# What a PemK/MazF-Family Toxin Asks of a Nanobody

Q: Which two chains are involved?

A: The target is a PemK/MazF-family toxin, the toxin half of a type II toxin-antitoxin system from Alphaproteobacteria. The binder is a nanobody of 119 residues, and both chains are numbered sequentially.

Target sequence: MKAYDVIAAQWDVVVLPFPYADRLAEKRRPALVVSNDAFHRATGLTWVVMITSTSQQWPGDTEITDHAACGLPVPSRIRAAKIAVIEASRIIRVAGRLGRDEIVGVRESLATILAADEPTD

Starting nanobody: QVQLVESGGGLVQAGGSLRLSCAASGYTSSIYFMGWYRQAPGKERELVAGIYTDDGKTYYADSVKGRFTISRDNAKNTVYLQMNSLKPEDTAVYYCAALTDDSVLPLYWGQGTQVTVSS

Folding the sequences together gives this model.
């Protein structure tokens, strides 16, 4: 049985092709689904934020406390600053699911990024 | 592409020490992370210690902090795991692994080396 339409839900850790085309070679990368299921059904699109294993920390990163439970082999962080849109059909597989504490961290980071600028005096 | 060879495993009494070595060959310039995983019978393989080639940052599982030290000889593309104060719970096959890019997914694995800690 093959999985024609991998069905990814909000907060799934997924494997997908490299969403930024700054290199010619295609690579598989983990990412976190942040868009909700209604959006996926309506558009066929998925919003994802990148997951990285680099040691350098960016503003808005959320540490993954149990990388193995998320299907990841190394310590990893969710990098909300690197958001992308992909067609849902490009998701290769679901690797795991994010835990509650990490979901809270990601939601707070996205809310901060998307908050209205405060008026300047 | 990348080949990893572990050595240094063996039988040791509780409280003893062992030093594992992992030599990398092939396209080693692309390696940015090397780590040691272990797998005890009936358990999942777990990351024990790792080191990043760019800044030298290290990672240790809580169960080994203060007892194990990972280090790297960049000139020889070799990582070492110094294991002190060994406990019977450390008994496992230890695997060296490497990542060659920041995609997190393509791990290269060694063949494993047995560490047995007797009480």
């Amino acid at each position: 049985m093959k999985a024609y339409d991998v069905i990814a839900a909000q907060w799934d850790v997924v494997v997908l092709p490299f969403p930024y085309a700054d290199r010619l070679a295609e690579k598989r990368r983990p990412a976190l689904v942040v868009s909700n299921d209604a959006f996926h059904r309506a558009t066929g699109l998925t919003w994802v934020v990148m997951i990285t294993s680099t040691s350098q920390q960016w503003p808005g990163d959320t540490e993954i406390t149990d990388h193995a439970a998320c299907g990841l082999p190394v310590p990893s962080r969710i990098r909300a600053a690197k958001i992308a849109v992909i067609e849902a059909s490009r998701i290769i597989r679901v690797a795991g699911r994010l835990g509650r504490d990490e979901i809270v961290g990601v939601r707070e980071s996205l809310a901060t990024i998307l908050a209205a600028d405060e008026p300047t005096d | 592409q990348v080949q990893l060879v572990e050595s240094g495993g063996g039988l040791v009494q509780a409280g003893g020490s062992l030093r594992l070595s992992c030599a990398a060959s092939g396209y080693t310039s692309s390696i940015y992370f090397m780590g040691w995983y272990r797998q005890a019978p009936g358990k999942e393989r777990e990351l024990v210690a790792g080191i990043y080639t760019d800044d030298g940052k290290t990672y240790y599982a809580d169960s080994v902090k203060g007892r194990f030290t990972i280090s790297r000889d960049n000139a020889k593309n070799t990582v070492y795991l110094q294991m002190n104060s060994l406990k019977p719970e450390d008994t496992a096959v230890y695997y060296c692994a490497a990542l060659t890019d920041d995609s997190v997914l393509p791990l290269y694995w060694g063949q494993g080396t047995q560490v047995t800690v007797s009480s």

Q: Where does the nanobody sit, and how are changes compared?

A: The modelled site joins a basic stretch of the target (K27, R28, R29, with P30 beside it), a polar one (T52, S53, T54, S55), and a greasy one (P73, V74, P75, with H67 nearby). V15 adds another nonpolar patch. In the starting model, binder CDR3 covers the basic stretch: D101 pairs with K27 and D102 with R29, while V104, L105 and L107 pack against nonpolar surface. Binder CDR2 reaches S53, S55 and P75 through Y52, D55 and Y59. F33 in CDR1 packs on V74, and framework residues Y37 and L47 touch P73, H67 and P75.

Mutations are tried one at a time on the incumbent, the best design so far. All structures and binding effects here are computed estimates, and only experiments could confirm them.

## The CDR3 loop over the basic stretch

Q: T100 is a small polar residue in binder CDR3. What does T100->I do?

A: The mutation is predicted to stabilize the complex, so I100 is carried into the new incumbent. Neither T100 nor I100 has a steady contact with the target. Nearby, D102 now packs on target T54 and V104 on T52, while Y32 gives up its hydrogen bond to S53. Any benefit is therefore indirect, and the contacts do not settle where it comes from.

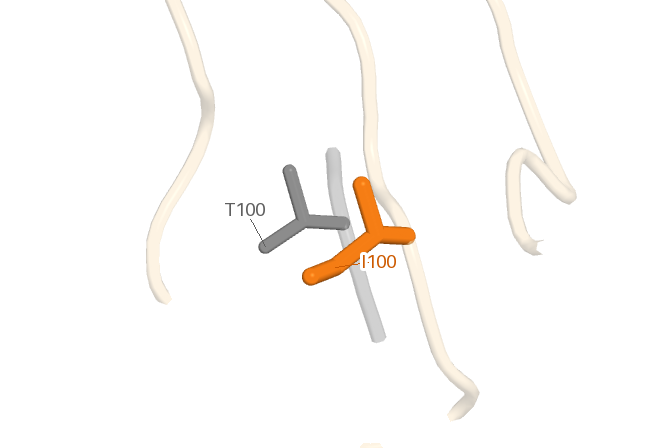
Close-up of T100->I, with the old side chain gray, the new one orange and target residues in blue where present; none is close enough to be drawn here. The close-ups each come from a single predicted structure, whose polar contacts are dashed; the text goes by what most predictions agree on, which may be fewer bonds.

Q: S103 lies further along the same loop. What if it becomes a larger polar residue, S103->N?

A: This one is predicted to be damaging, and the incumbent stays. S103 only grazes target R28, R29 and P30, and N103 does little more against K27, R28 and R29. Elsewhere, Y32 regains its hydrogen bond to S53 and L99 packs on V74, but D102 loses its salt bridge with R29. That lost charge pairing may outweigh the gains.

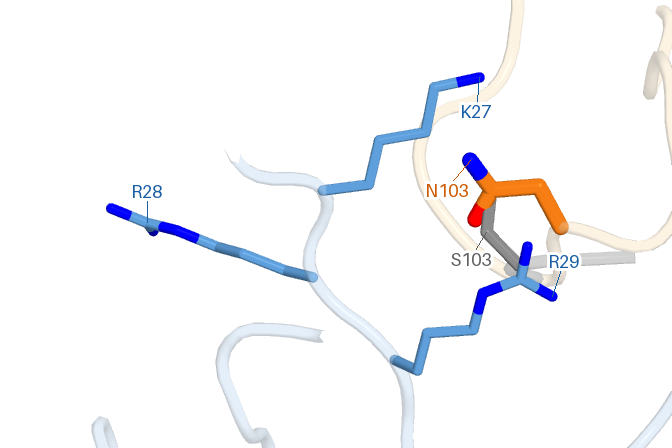
Close-up of S103->N with target residues K27, R28 and R29.

Q: How does the complex respond when the acid at position 102 turns basic, D102->R?

A: The design is predicted to destabilize the complex by a large margin, and the incumbent keeps D102. That aspartate is busy: it forms a salt bridge with target R29, hydrogen-bonds to T52 and packs on T52 and T54, while its backbone hydrogen-bonds to R29. The model cannot place R102 reliably, so its new contacts are unknown. A likely reason is charge, since arginine would repel R29 where aspartate attracts it.

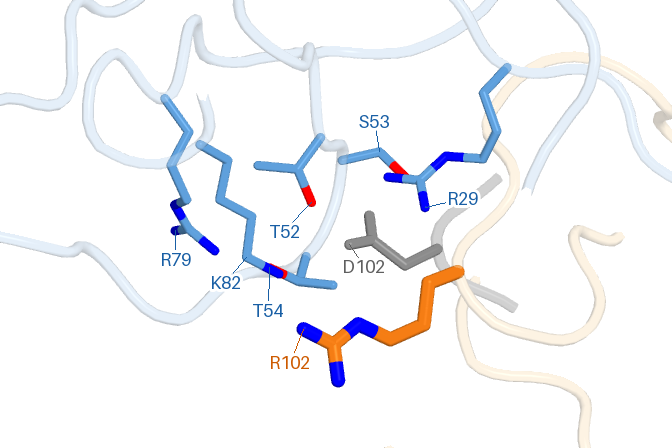
Close-up of D102->R with target residues R29, T52, S53, T54, R79 and K82.

Q: Position 103 sits beside arginines. Does an acid suit it, as in S103->D?

A: The prediction is harmful, and S103 remains in the incumbent. On paper the contacts improve: where serine makes only slight contact with R28, R29 and P30, D103 packs on R29 and forms a salt bridge with it. The listed contacts do not explain the poorer result. A new salt bridge, it seems, does not guarantee a better predicted complex.

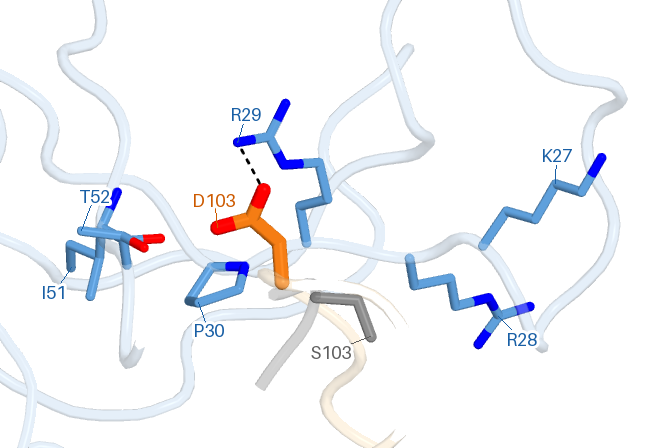
Close-up of S103->D with target residues K27, R28, R29, P30, I51 and T52.

Q: D101 is the first of the two neighbouring acids in CDR3. What follows from D101->I?

A: A large loss: the mutation is predicted to be strongly damaging, and D101 stays. In the incumbent, D101 forms a salt bridge with target K27. Isoleucine carries no charge and cannot replace that pairing, which probably contributes to the drop. The mutant's own placement is too uncertain to read any contacts from it.

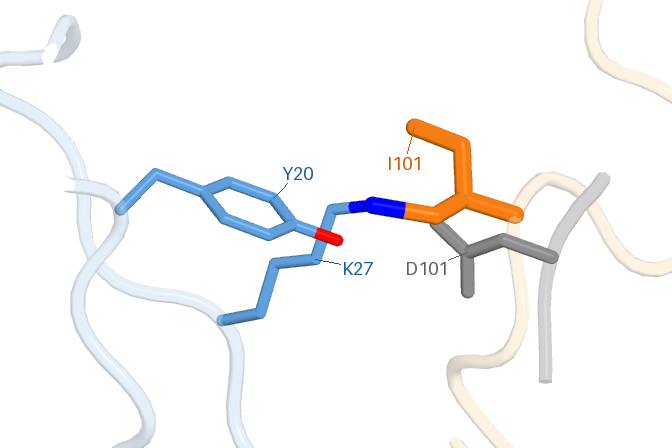
Close-up of D101->I with target residues Y20 and K27.

Q: V104 is a compact nonpolar residue near the middle of the loop. Can proline stand in, as V104->P?

A: It is predicted to destabilize the complex, so the incumbent is unchanged. V104 packs on target P30, T52, S53, P73 and V74, whereas P104 keeps only P30. There is some compensation, as Y32 hydrogen-bonds to S53, L99 packs on V74 and L105 packs on P30, but F33 loses P75. The narrower packing at position 104 is a plausible cause.

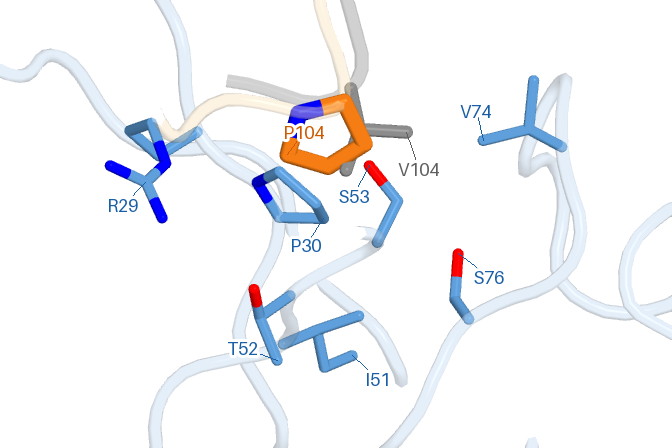
Close-up of V104->P with target residues R29, P30, I51, T52, S53, V74 and S76.

## The CDR2 loop over the serine-rich stretch

Q: D54 sits in binder CDR2. What does removing its side chain, D54->G, do?

A: Removal is predicted to be harmful, and D54 is kept. The aspartate hydrogen-bonds to target S55, while G54 has no steady contact with the target. Y32 does pick up a hydrogen bond to S53. Glycine has no side chain with which to hold S55, which may be why the design falls behind.

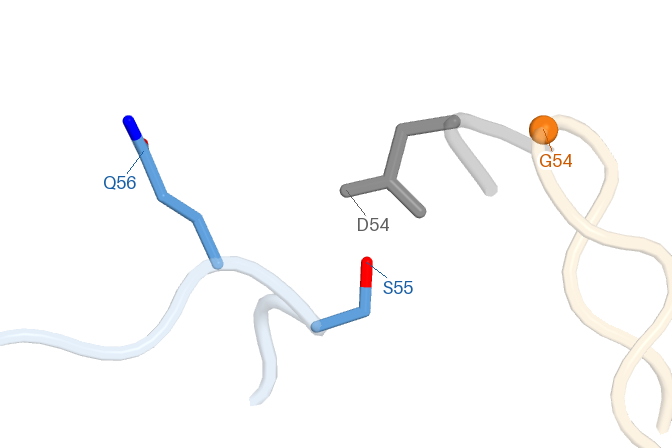
Close-up of D54->G with target residues S55 and Q56.

Q: Y52 is a large aromatic residue in the same loop. What happens with an acid there, Y52->E?

A: The complex is predicted to be heavily destabilized, and the incumbent holds. Y52 hydrogen-bonds to the backbone of target S53 and P75 and packs on T54 and S55. No trustworthy position emerges for E52, so what it touches cannot be said. Glutamate can still form hydrogen bonds but has no aromatic ring, and that missing surface is a reasonable suspect.

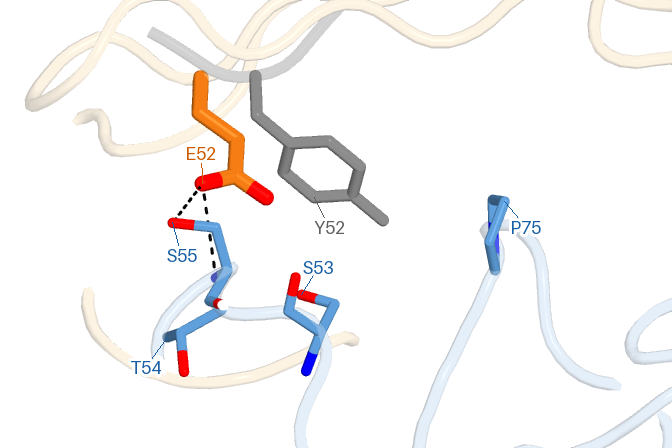
Close-up of Y52->E with target residues S53, T54, S55 and P75.

Q: Would an uncharged, nonpolar side chain do better at that position, as in Y52->V?

A: No; the mutation is again predicted to be damaging by a wide margin, and Y52 stays. The contacts at stake are the same, to S53, P75, T54 and S55, and the model is again unsure where the mutant sits. Valine avoids the charge of glutamate but also lacks tyrosine's ring, and it cannot hydrogen-bond through its side chain. Both results fit a need for the aromatic residue.

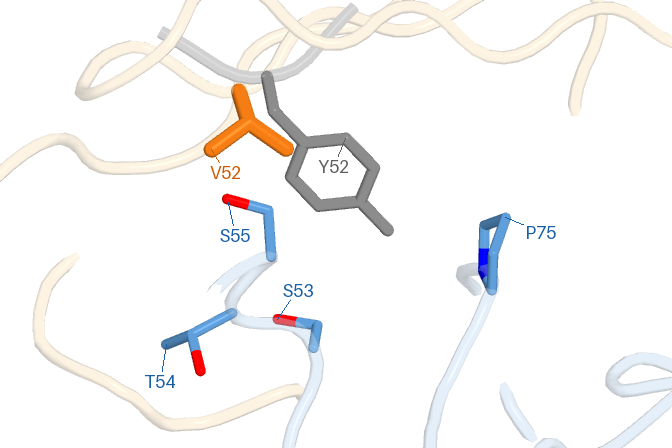
Close-up of Y52->V with target residues S53, T54, S55 and P75.

## The greasy edge under CDR1 and CDR2

Q: F33 in CDR1 and tyrosine differ by a single hydroxyl. Does F33->Y matter?

A: It does, in the computed ranking: the design is predicted to be less stable than the incumbent, which keeps F33. Phenylalanine packs on target V74 and P75, while Y33 packs on V74 alone. Y32 gains a hydrogen bond to S53 and Y52 packs on S53, but V104 loses P73. A polar hydroxyl may be a poor match for this nonpolar patch.

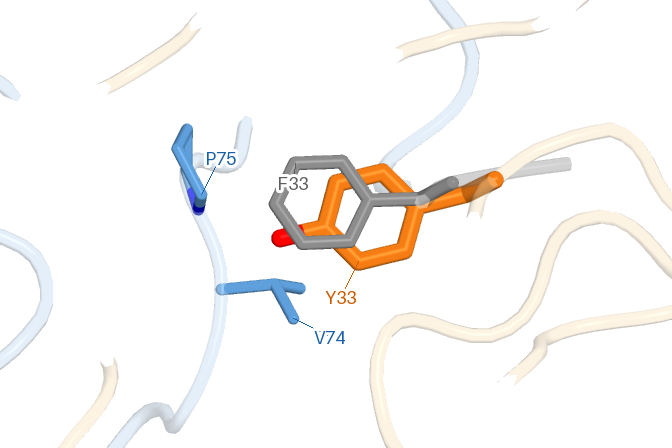
Close-up of F33->Y with target residues V74 and P75.

Q: Y59 lies toward the end of CDR2. What comes of a long basic side chain, Y59->R?

A: This mutation is predicted to be severely harmful, and the incumbent retains Y59. The tyrosine packs on target H67 and P75. R59 has no dependable modelled position, so its contacts stay open. Replacing an aromatic ring with a charged chain probably costs packing against P75.

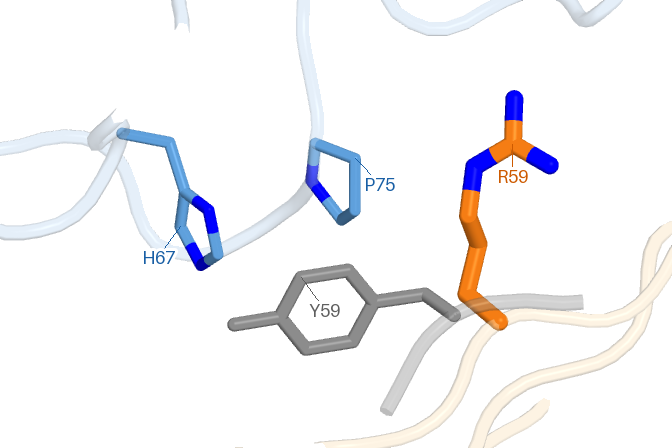
Close-up of Y59->R with target residues H67 and P75.

## CDR3 between the arginines and the prolines

Q: Back at position 103, what does a basic residue do, as S103->K?

A: It is predicted to be damaging, and S103 stays in place. The serine lightly touches R28, R29 and P30, and the model offers no firm placement for K103. Like charges near R28 and R29 could hurt lysine, but N103 and D103 also fall short, so charge is not the whole story. What the three replacements share is a larger side chain than serine's.

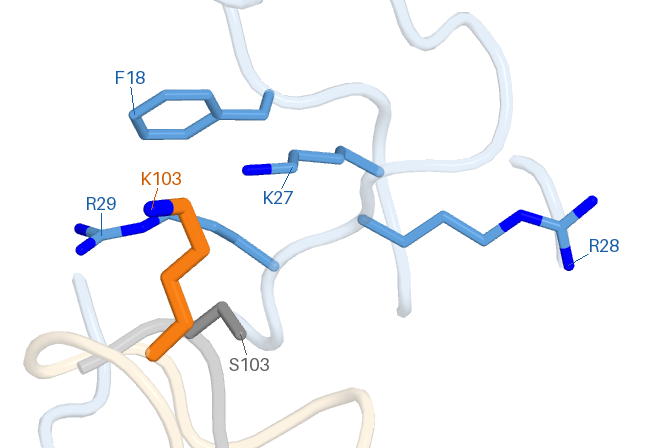
Close-up of S103->K with target residues F18, K27, R28 and R29.

Q: L99 opens the CDR3 contact region. Does a much bigger aromatic residue help, as L99->W?

A: The prediction is unfavorable, and the incumbent keeps L99. Leucine makes only light contact with target S53 and V74. W99 packs on A68, G71, L72 and P73, but the whole binder is posed differently, so this is not a simple gain at one position. Tryptophan's bulk may not suit the original arrangement.

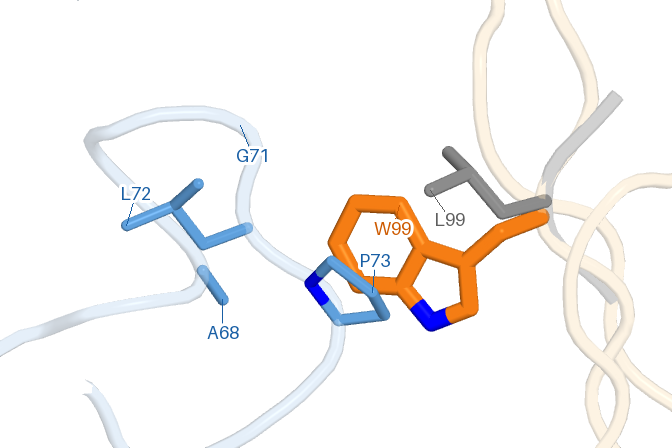
Close-up of L99->W, with the old binder laid onto the new pose and target residues A68, G71, L72 and P73.

Q: L105 is a nonpolar residue further along the loop. What does an aromatic ring do there, L105->F?

A: The mutation is predicted to be advantageous, and F105 joins I100 in the new incumbent. L105 packs on target V15 and P73; F105 keeps both and adds R28, R29 and P30. Y32 regains its hydrogen bond to S53, and L47 and L99 now pack on V74. In exchange, F33 loses P75, and V104 and L107 lose P73. The larger nonpolar ring probably helps by covering more of the surface.

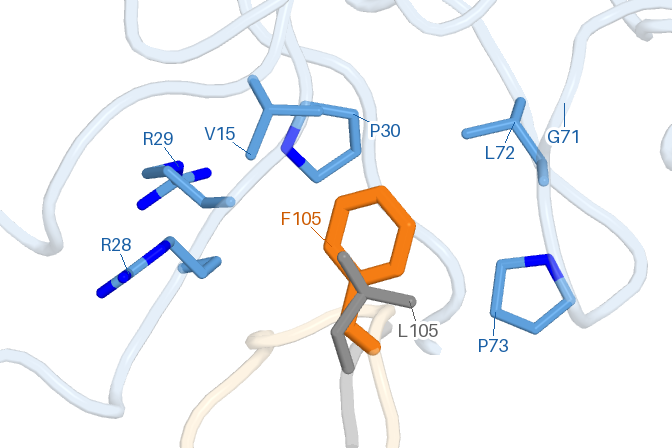
Close-up of L105->F with target residues V15, R28, R29, P30, G71, L72 and P73.

Q: At position 102, can the acid be kept but made longer, as D102->E?

A: Even this conservative change is predicted to be harmful, though less so than arginine was, and D102 remains. The aspartate's salt bridge with R29 disappears. E102 instead hydrogen-bonds to R29 through its backbone and packs on T54, and V104 gains packing on P73. The charge is unchanged, so the extra length may be what spoils the pairing.

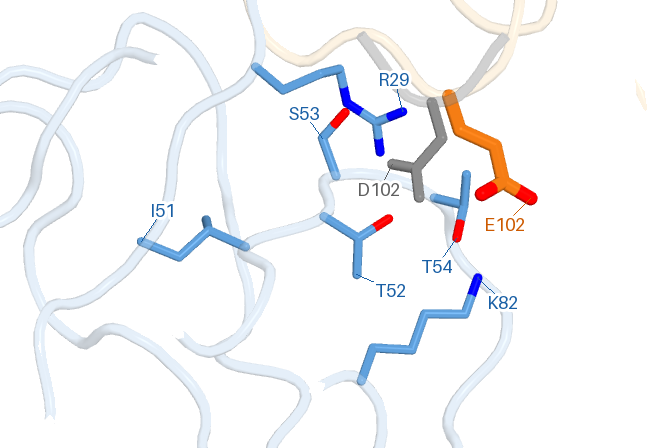
Close-up of D102->E with target residues R29, I51, T52, S53, T54 and K82.

## CDR2 beside H67, P75 and S55

Q: If a basic residue is one extreme at position 59, what of an acidic one, Y59->D?

A: The complex is predicted to be strongly destabilized, and Y59 stays. The same packing on H67 and P75 is at risk, and once more the mutant cannot be placed with confidence. Arginine and aspartate carry opposite charges yet both do badly, which points to the loss of the aromatic ring rather than to the sign of the charge.

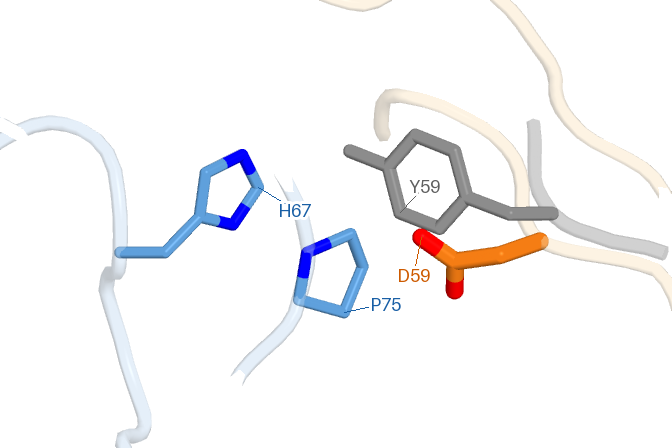
Close-up of Y59->D with target residues H67 and P75.

Q: D55 neighbours D54 in CDR2. What does neutralizing it, D55->N, do?

A: The mutation is predicted to be helpful, and N55 is carried forward. Aspartate and asparagine both make only slight contact with target S55, and V104 even loses its packing on S53. The contacts offer no explanation for the improvement.

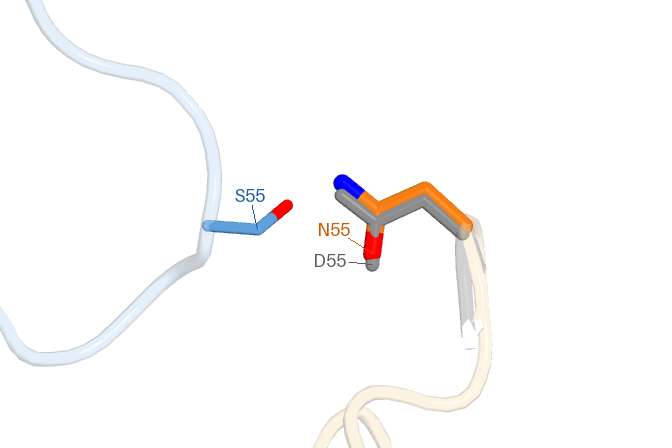
Close-up of D55->N with target residue S55.

## The whole interface

Q: Which design stands at the end?

A: The overall best combines T100->I, L105->F and D55->N, and is predicted to bind far better than the start. Its modelled interface deserves moderate confidence. D101 and D102 still pair with K27 and R29, and F105 spans V15 to P73.

Final nanobody: QVQLVESGGGLVQAGGSLRLSCAASGYTSSIYFMGWYRQAPGKERELVAGIYTDNGKTYYADSVKGRFTISRDNAKNTVYLQMNSLKPEDTAVYYCAALIDDSVFPLYWGQGTQVTVSS

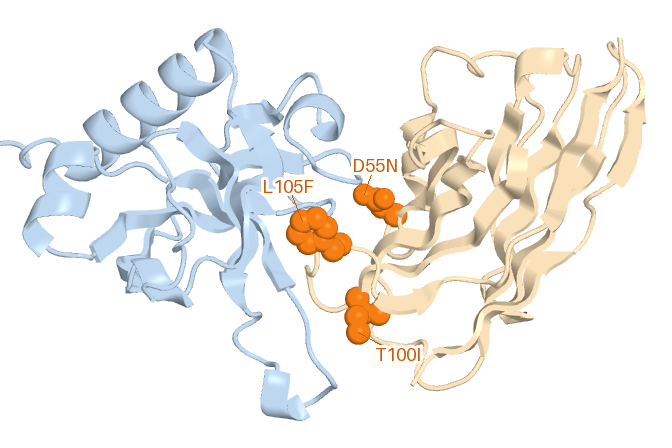
The whole final complex, with the target pale blue, the binder pale orange, and the side chains that differ from the start shown as orange spheres.

## What this target wants from a binder

Q: Which binder positions carry the interface, and what does each need?

A: The predictions favor acids facing the basic stretch: aspartate at 101 for K27 and at 102 for R29. At 102 even glutamate is less favored, and arginine much less. They also favor tyrosine at 52, over S53 to P75, and at 59, against H67 and P75; every replacement tried at either position is costly. Phenylalanine suits 105, where it bridges V15, the arginines and the prolines, and it suits 33, against V74. Valine is preferred to proline at 104, and D54 to glycine for its hold on S55.

Q: What is best avoided, and what stays uncertain?

A: The predictions advise against basic residues facing R29, charged residues in place of Y59, and larger side chains at 103, where asparagine, aspartate and lysine all fall short of serine. Tryptophan at 99 shifts the pose and is not favored. Isoleucine at 100 and asparagine at 55 are favored, but without a contact-based reason, so they are weaker guides for other binders. N55 is also tested only alongside I100 and F105, and its effect without them is unknown.